# Side-chain replacements in a nanobody designed against Protocadherin Fat 4

The target was a cadherin domain of human Protocadherin Fat 4. The site lay mostly on its β-strands and an adjoining loop, a surface offering both exposed backbone and nonpolar side chains.

Target sequence: GSSHYQAGVPEDAVVGSSVLQVAAADADEGTNADIRYRLQDEGTPFQMDPETGLITVREPLDFEARRQYSLTVQAMDRGVPSLTGRAEALIQLLDVNDNDPVV

Starting nanobody (VHH) sequence: AVQLQASGGGFVQPGGSLRLSCAASGFTSDDYSIGWFRQAPGKEREFVSAILWRYGHPYYADSVKGRFTISRDNSKNTVYLQMNSLRAEDTATYYCAANENFASFVTSEDQYDYWGQGTQVTVSS

A model of the two together, with the target as the first chain:
């Protein structure tokens, strides 16, 4: 895993679309990956699967409303509850209807 | 099964250009991204550029922005990395990689499940 992630997602990605897979640091694997994942952030259009660490789209995205999100992810080892990891994810929205030529 | 083949590396003088190709097959949908990574001797592999296949959205590391252009050819299932204004620090083995069933690109190599063989780029006077 990594402690910092950067992803880009088109604003027309449908609810349920996969955005980013977060993984705990390998040093915590002494318990056969009994890891639970949690987003600390509230009120974002993203959600996280607590078992897999997959971030998906929860609500329709709107590039005009907000162009990026900085999310904090916690990973907790349920086999050794005192072990906790943290990662940051920067998710940028992409303007899909950008028929403005760049060339 | 997903297969990736990178090609187009070579020897070039500073200021020169090369175009790398990543031929891709075996995807089950258009919801994938192709990323380019590079590794110089003694250094960690680093992100260079990526493209979302369905939409053609490109993304570039700061170190190559303005000099490299990533593009796709739907008819050949191939992604290209046009590398212009090459510098000695661009010398590396270049790898293409893919992330399937995601609506996004990611800069971290651990997000990519499929990797091509590397192609060598050497920039030297």
């Amino acid at each position: 895993g990594s402690s910092h992630y950067q992803a880009g997602v088109p604003e027309d990605a449908v609810v349920g679309s996969s955005v980013l897979q977060v993984a705990a640091a390998d040093a915590d694997e002494g318990t056969n990956a009994d890891i639970r994942y949690r987003l600390q952030d509230e009120g974002t259009p993203f959600q996280m699967d607590p078992e897999t660490g997959l971030i998906t789209v929860r609500e329709p995205l709107d590039f005009e409303a907000r162009r990026q999100y900085s999310l904090t992810v916690q990973a907790m080892d349920r086999g050794v509850p005192s072990l906790t990891g943290r990662a940051e994810a920067l998710i940028q929205l992409l303007d899909v209807n950008d028929n403005d030529p760049v060339v | 099964a997903v297969q990736l083949q990178a090609s187009g590396g070579g020897f070039v003088q500073p200021g020169g250009s090369l175009r790398l190709s990543c031929a891709a097959s075996g995807f089950t949908s258009d919801d994938y991204s192709i990323g380019w990574f590079r590794q110089a001797p003694g250094k960690e592999r680093e992100f260079v550029s990526a493209i979302l296949w369905r939409y053609g959205h490109p993304y570039y590391a700061d170190s190559v922005k303005g000099r490299f252009t990533i593009s796709r050819d739907n008819s050949k299932n191939t992604v290209y990395l046009q590398m212009n204004s090459l510098r000695a620090e661009d010398t590396a083995t270049y790898y293409c990689a893919a992330n399937e069933n995601f609506a996004s690109f990611v800069t971290s190599e651990d997000q990519y499940d499929y990797w091509g063989q590397g192609t060598q780029v050497t920039v030297s006077s």

Residues were numbered sequentially along each chain, not by an antibody scheme. All structures and binding changes described here were computational predictions, not observations.

At the start, the binder's CDR3 residues A103, F105 and T107 formed backbone hydrogen bonds with target S18, G8 and Q6, respectively. CDR2 lay against target Q6, P10, D12, L94 and V96. Each variant was made from, and compared with, the best binder so far, called the parent sequence.

## F105I + S108G

F105I + S108G was predicted to favor complex formation. Isoleucine kept the backbone bond to target G8 but gave up the ring's packing on G8 and L94, while glycine lost the contact with target Y5. In CDR2, H57 gained packing on target V96 and Y59 a hydrogen bond to target Q92, while Y55 lost its bond to target D12. The smaller residues may have let the binder settle differently, though neither could be credited alone. This variant became the parent sequence.

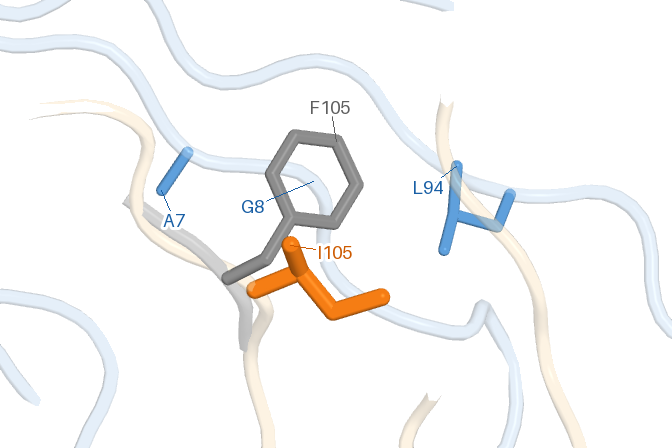
F105I, with the old side chain in gray, the new one in orange, and target A7, G8 and L94 in blue. In every panel, a dashed line is a polar contact in that particular model; the description keeps to bonds found in a majority of the models.

## F102S + V106Q

The F102S + V106Q variant was predicted to bind far worse. Binder F102 had rested on target S18, L20 and L54, and binder V106 on target L20. The variant could not be placed reliably, perhaps because polar groups suited this leucine patch poorly.

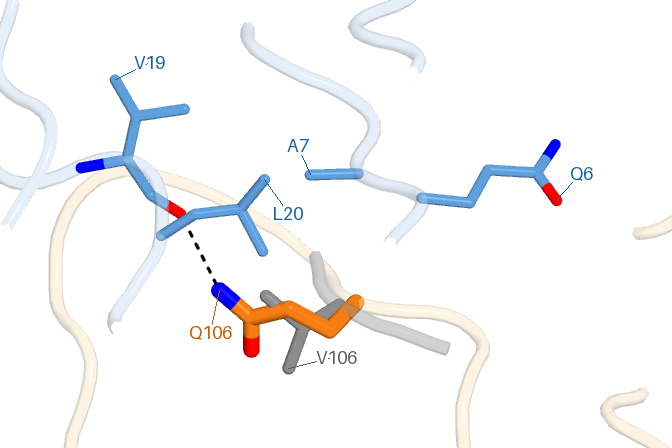
V106Q beside target Q6, A7, V19 and L20.

## I105N

I105N made the nanobody a worse binder in the model. Isoleucine's only steady contact had been its backbone bond to target G8, and the variant's position was uncertain. Asparagine can form the same bond, so the contacts did not explain the loss, though its weaker preference for an extended backbone may have contributed.

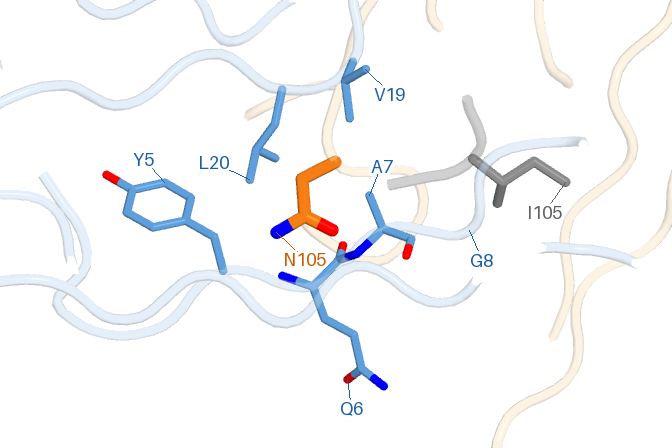
I105N laid onto the parent's pose, near target Y5, Q6, A7 and G8.

## S104D

S104D was predicted to disfavor complex formation strongly. Serine had fitted against target V9 and V19 and hydrogen-bonded to the V19 backbone. No dependable arrangement emerged with aspartate, whose larger, charged side chain was probably costly to bury between valines.

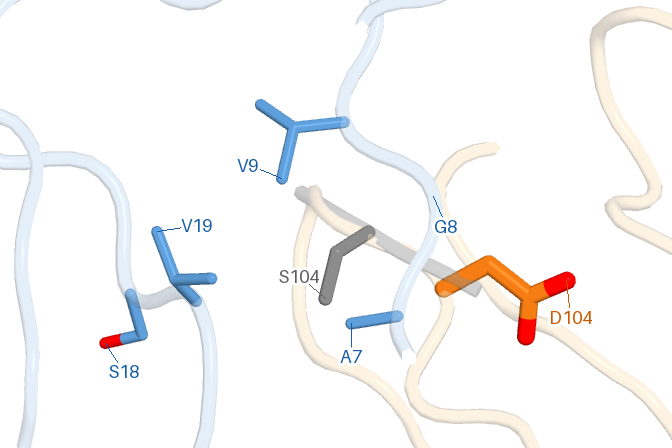
S104D beside target G8, V9, S18 and V19.

## N101Q + I105H

The N101Q + I105H variant was expected to bind about as well, but in a different pose. Binder residue 101 exchanged a glancing contact with target S18 for a backbone hydrogen bond to target Q6. Binder H105 left target G8, hydrogen-bonding to S3 and packing on S3 and Y5. The tie therefore said little about either replacement in the original pose, and the parent sequence was retained.

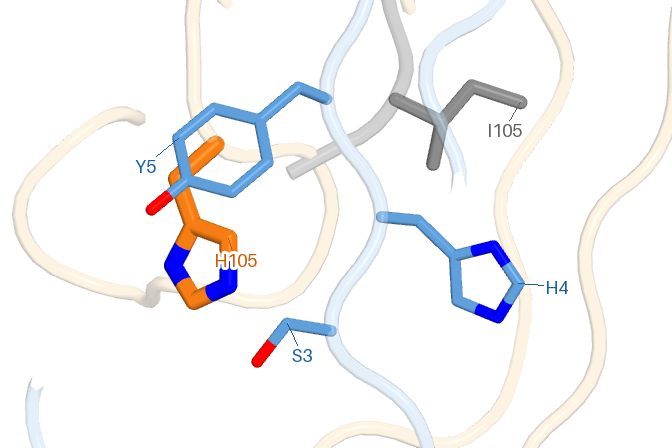
I105H near target S3, H4 and Y5, with the old binder laid onto the new pose.

## F102R

F102R weakened predicted binding. Phenylalanine had covered target S18, L20 and L54, whereas arginine only grazed S18, and binder S104 lost its packing on target V9. This single replacement suggested that a flexible, charged side chain was a poor substitute for the ring.

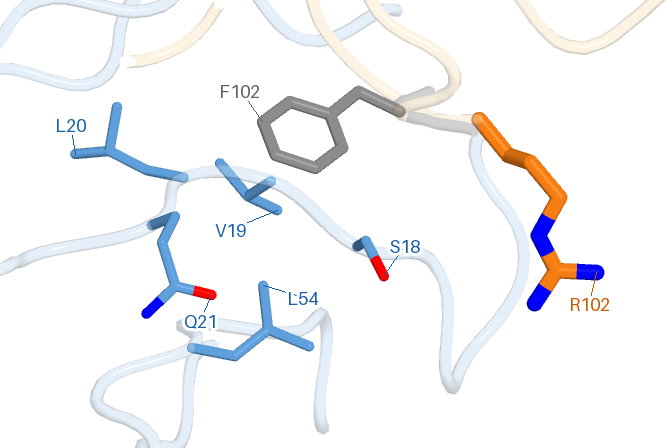
F102R beside target S18, L20 and L54.

## F102N + V106T

F102N + V106T likely disfavored complex formation, according to the model. Both original residues had touched target L20, and the variant had no trustworthy pose. Threonine preserved valine's shape, but both replacements added polarity over a nonpolar patch, a plausible cause of the loss.

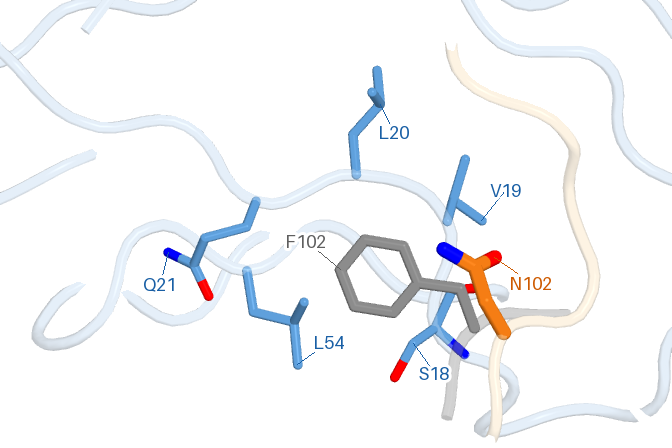
F102N beside target S18, L20 and L54.

## Y55V + S104W

The Y55V + S104W variant was computed to bind far worse, and its placement was unresolved. Binder Y55 had no steady contact in the parent sequence, whereas S104 sat against target V9 and V19. Suspicion thus fell on tryptophan's bulk and the lost hydroxyl, although Y55V was not tested separately.

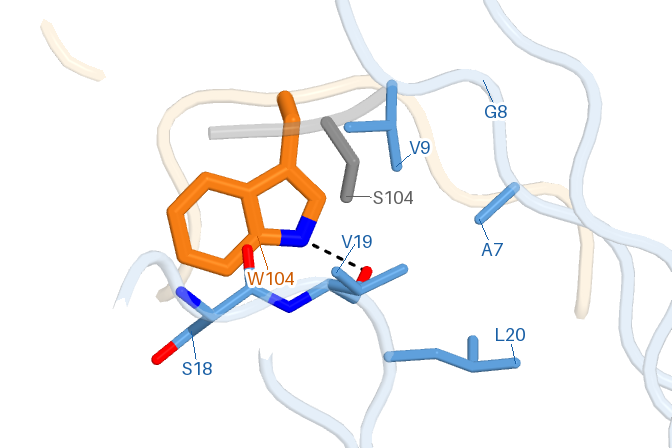
S104W beside target G8, V9, V19 and L20.

## H57V + S104L

H57V + S104L made modelled binding much weaker. Binder H57 had lain on target P10 and V96, and the new complex was too uncertain to interpret. Leucine could not supply serine's side-chain bond to target V19, suggesting that nonpolar character was not enough at binder position 104. The histidine replacement may also have contributed.

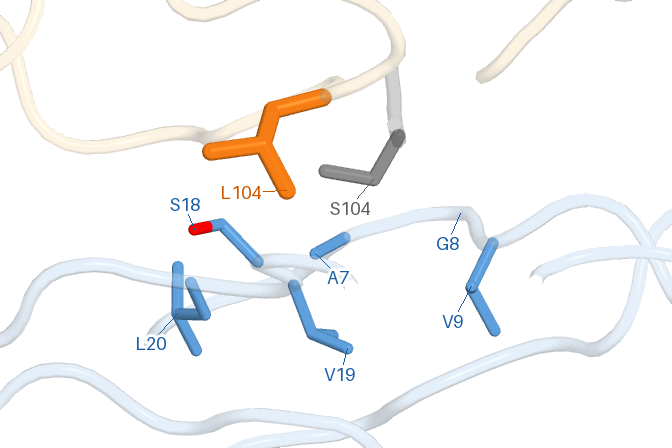
S104L beside target G8, V9, S18 and V19.

## N101R

N101R was predicted to favor complex formation strongly. Asparagine had only brushed target S18, and arginine brushed S18 and Q21, while neighboring binder F102 gained packing on target Q21. Arginine may have helped position the loop, but these modest changes did not explain so large a gain. The variant became the parent sequence.

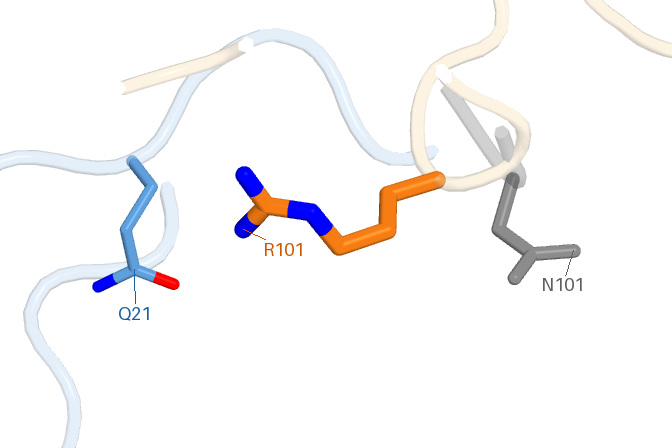
N101R beside target Q21.

## A103Q + I105V

The A103Q + I105V variant was predicted to bind about as well. Both backbone bonds, to target S18 and G8, survived. Glutamine added a hydrogen bond to the target S18 backbone, and binder F102 picked up target L54, without net benefit. Valine, β-branched like isoleucine, probably supported the same backbone shape. Neither replacement was carried forward.

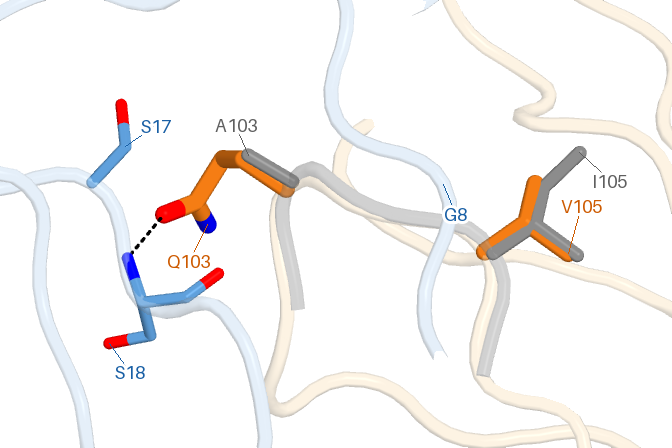
A103Q + I105V beside target G8, S17 and S18.

## F102K + A103T

F102K + A103T made the computed binding far worse. Phenylalanine had spanned target S18 through Q21, but lysine scarcely reached Q21. Threonine hydrogen-bonded to the target S18 backbone, yet alanine's backbone-to-backbone bond was gone. Lost packing and lost backbone pairing could each have contributed.

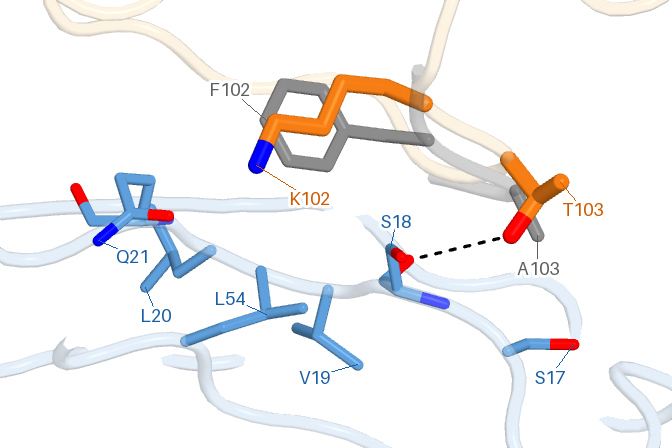
F102K + A103T beside target S18, V19, L20 and Q21.

## H57N

H57N likely left complex formation about unchanged in the model. Histidine's packing on target P10 and V96 gave way to faint contacts with P10, L94 and D95. That CDR2 packing apparently contributed little, and the parent sequence was kept.

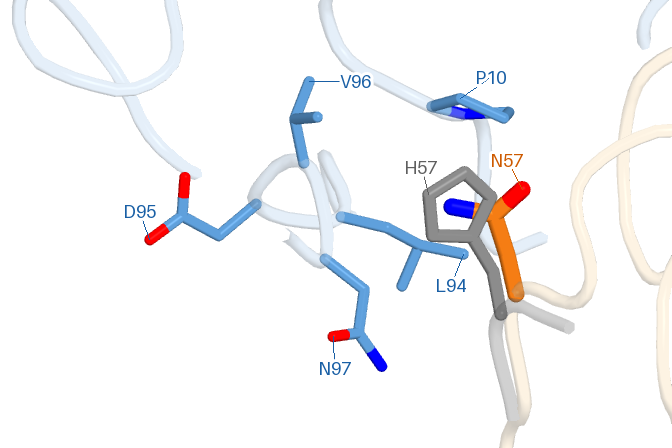
H57N beside target P10, L94, D95 and V96.

## F102D

The F102D variant was expected to bind worse. Aspartate still touched target S18 and V19 but lost L20 and Q21. Since arginine had also fared worse here, the missing ring seemed a likelier cause than the sign of the charge.

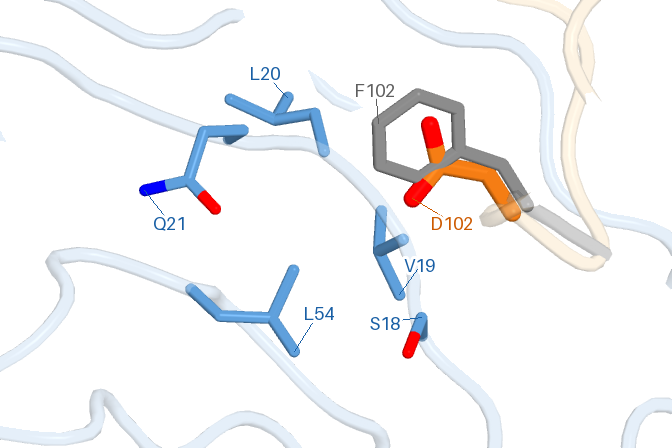
F102D beside target S18, V19, L20 and Q21.

## F102V + S104V

F102V + S104V sharply reduced predicted binding, and no convincing pose emerged. Although nonpolar, valine was probably too short to cover target S18 through Q21 as phenylalanine had, and it lacked serine's hydroxyl for bonding to target V19. The two effects could not be separated.

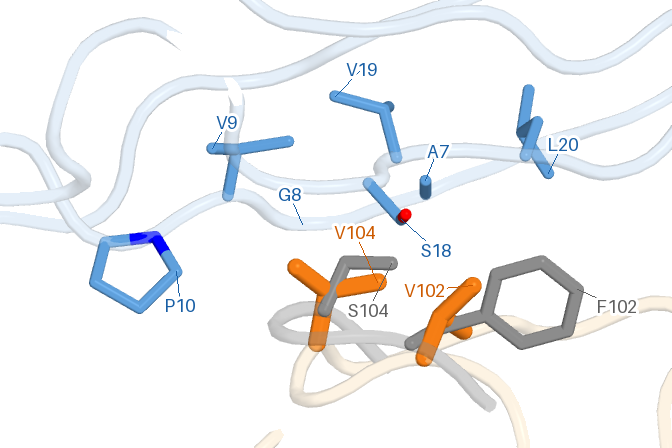
F102V + S104V beside target V9, S18, V19 and L20.

## V106Q + T107N

V106Q + T107N was computed to disfavor complex formation strongly. Glutamine kept the contact with target L20 and added a hydrogen bond to the V19 backbone. Asparagine hydrogen-bonded to target Q6 but lost threonine's backbone pairing and packing there. The new side-chain bonds apparently could not offset that loss or the cost of placing an amide against leucine.

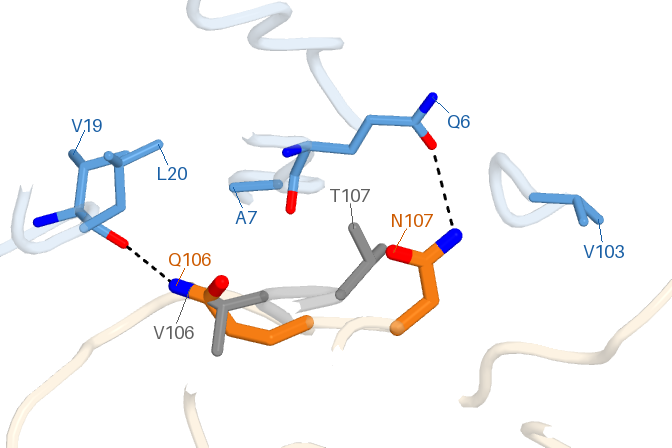
V106Q + T107N beside target Q6, A7, V19 and L20.

## F102Y + T107L

The F102Y + T107L variant was predicted to bind better. Tyrosine preserved the ring's packing on target S18 through Q21. Leucine lost threonine's side-chain hydrogen bond but retained backbone pairing and packing with target Q6. Elsewhere, binder Y59 lost a hydrogen bond to target Q6, and binder Q111 its packing on target Q21. The contacts did not explain the gain, nor could it be assigned to either replacement. Both entered the parent sequence.

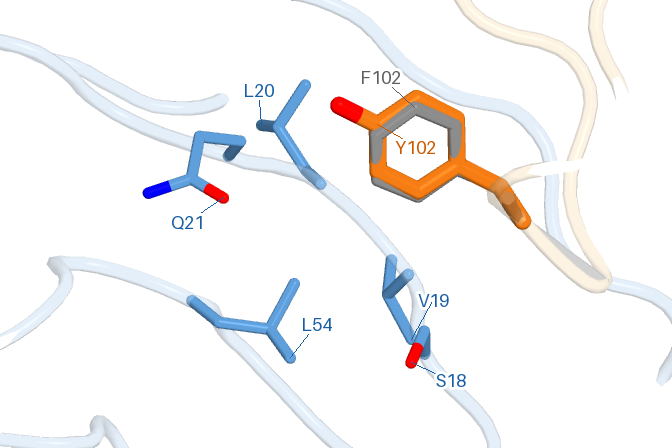
F102Y beside target S18, V19, L20 and Q21.

## Y102V + I105Y

Y102V + I105Y made predicted binding far worse, and the pose shifted. Valine left target S18 through Q21 for S17. Binder Y105 packed on target Q6, A7 and G8 and hydrogen-bonded to Q92, but lost the backbone bond to G8. In CDR2, Y55 gained target P10 and D12, H57 traded target P10 for L94, and Y59 lost its bond to target Q92 and packing on L94. The new contacts seemingly did not repay the disruption of CDR3, and the variant was set aside.

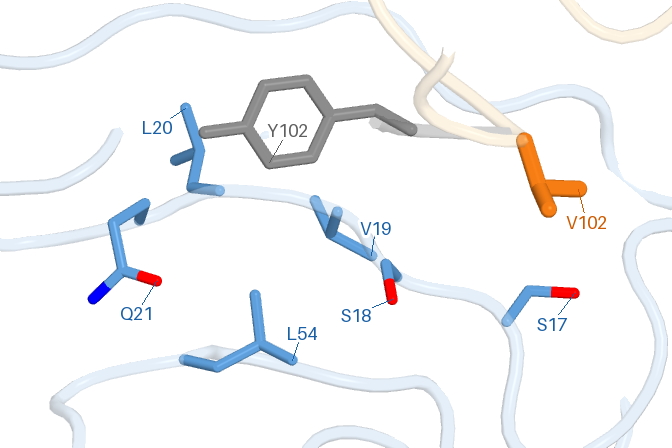
Y102V beside target S17, S18, V19, L20 and Q21.

## The final design

The best design carried N101R + F102Y + F105I + T107L + S108G and was predicted to bind far better than the start, with a confidently modelled interface.

Final sequence: AVQLQASGGGFVQPGGSLRLSCAASGFTSDDYSIGWFRQAPGKEREFVSAILWRYGHPYYADSVKGRFTISRDNSKNTVYLQMNSLRAEDTATYYCAANERYASIVLGEDQYDYWGQGTQVTVSS

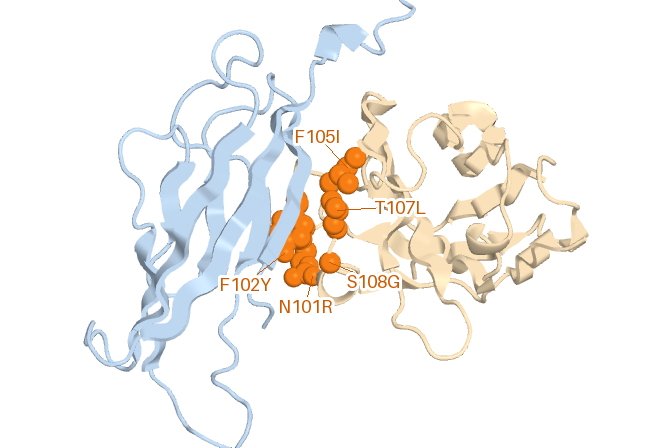
The final complex, with the target in pale blue, the binder in pale orange, and side chains differing from the start as orange spheres.

## What the predictions favored

The predictions favored a CDR3 whose backbone at positions 103, 105 and 107 paired with target S18, G8 and Q6. Alanine or glutamine at 103, isoleucine or valine at 105, and threonine or leucine at 107 were compatible with that pairing.

Alongside these, the binder fared best with an aromatic ring at 102 across target S18 through Q21, a small serine at 104 bonded to the target V19 backbone, and valine at 106 against target L20, although 106 was never varied alone. Arginine at 101 was strongly favored despite little direct contact. In CDR2, L52 and Y59 met target P10 and the Q92–L94 region, respectively, while position 57 accepted histidine or asparagine.

The predictions argued against charged or small residues at binder position 102, charged or larger ones at 104, and asparagine at 105. On the weaker evidence of paired replacements, they also discouraged polar residues at 106, and threonine at 103, tyrosine at 105 or asparagine at 107, each of the last three accompanied by a loss of backbone pairing.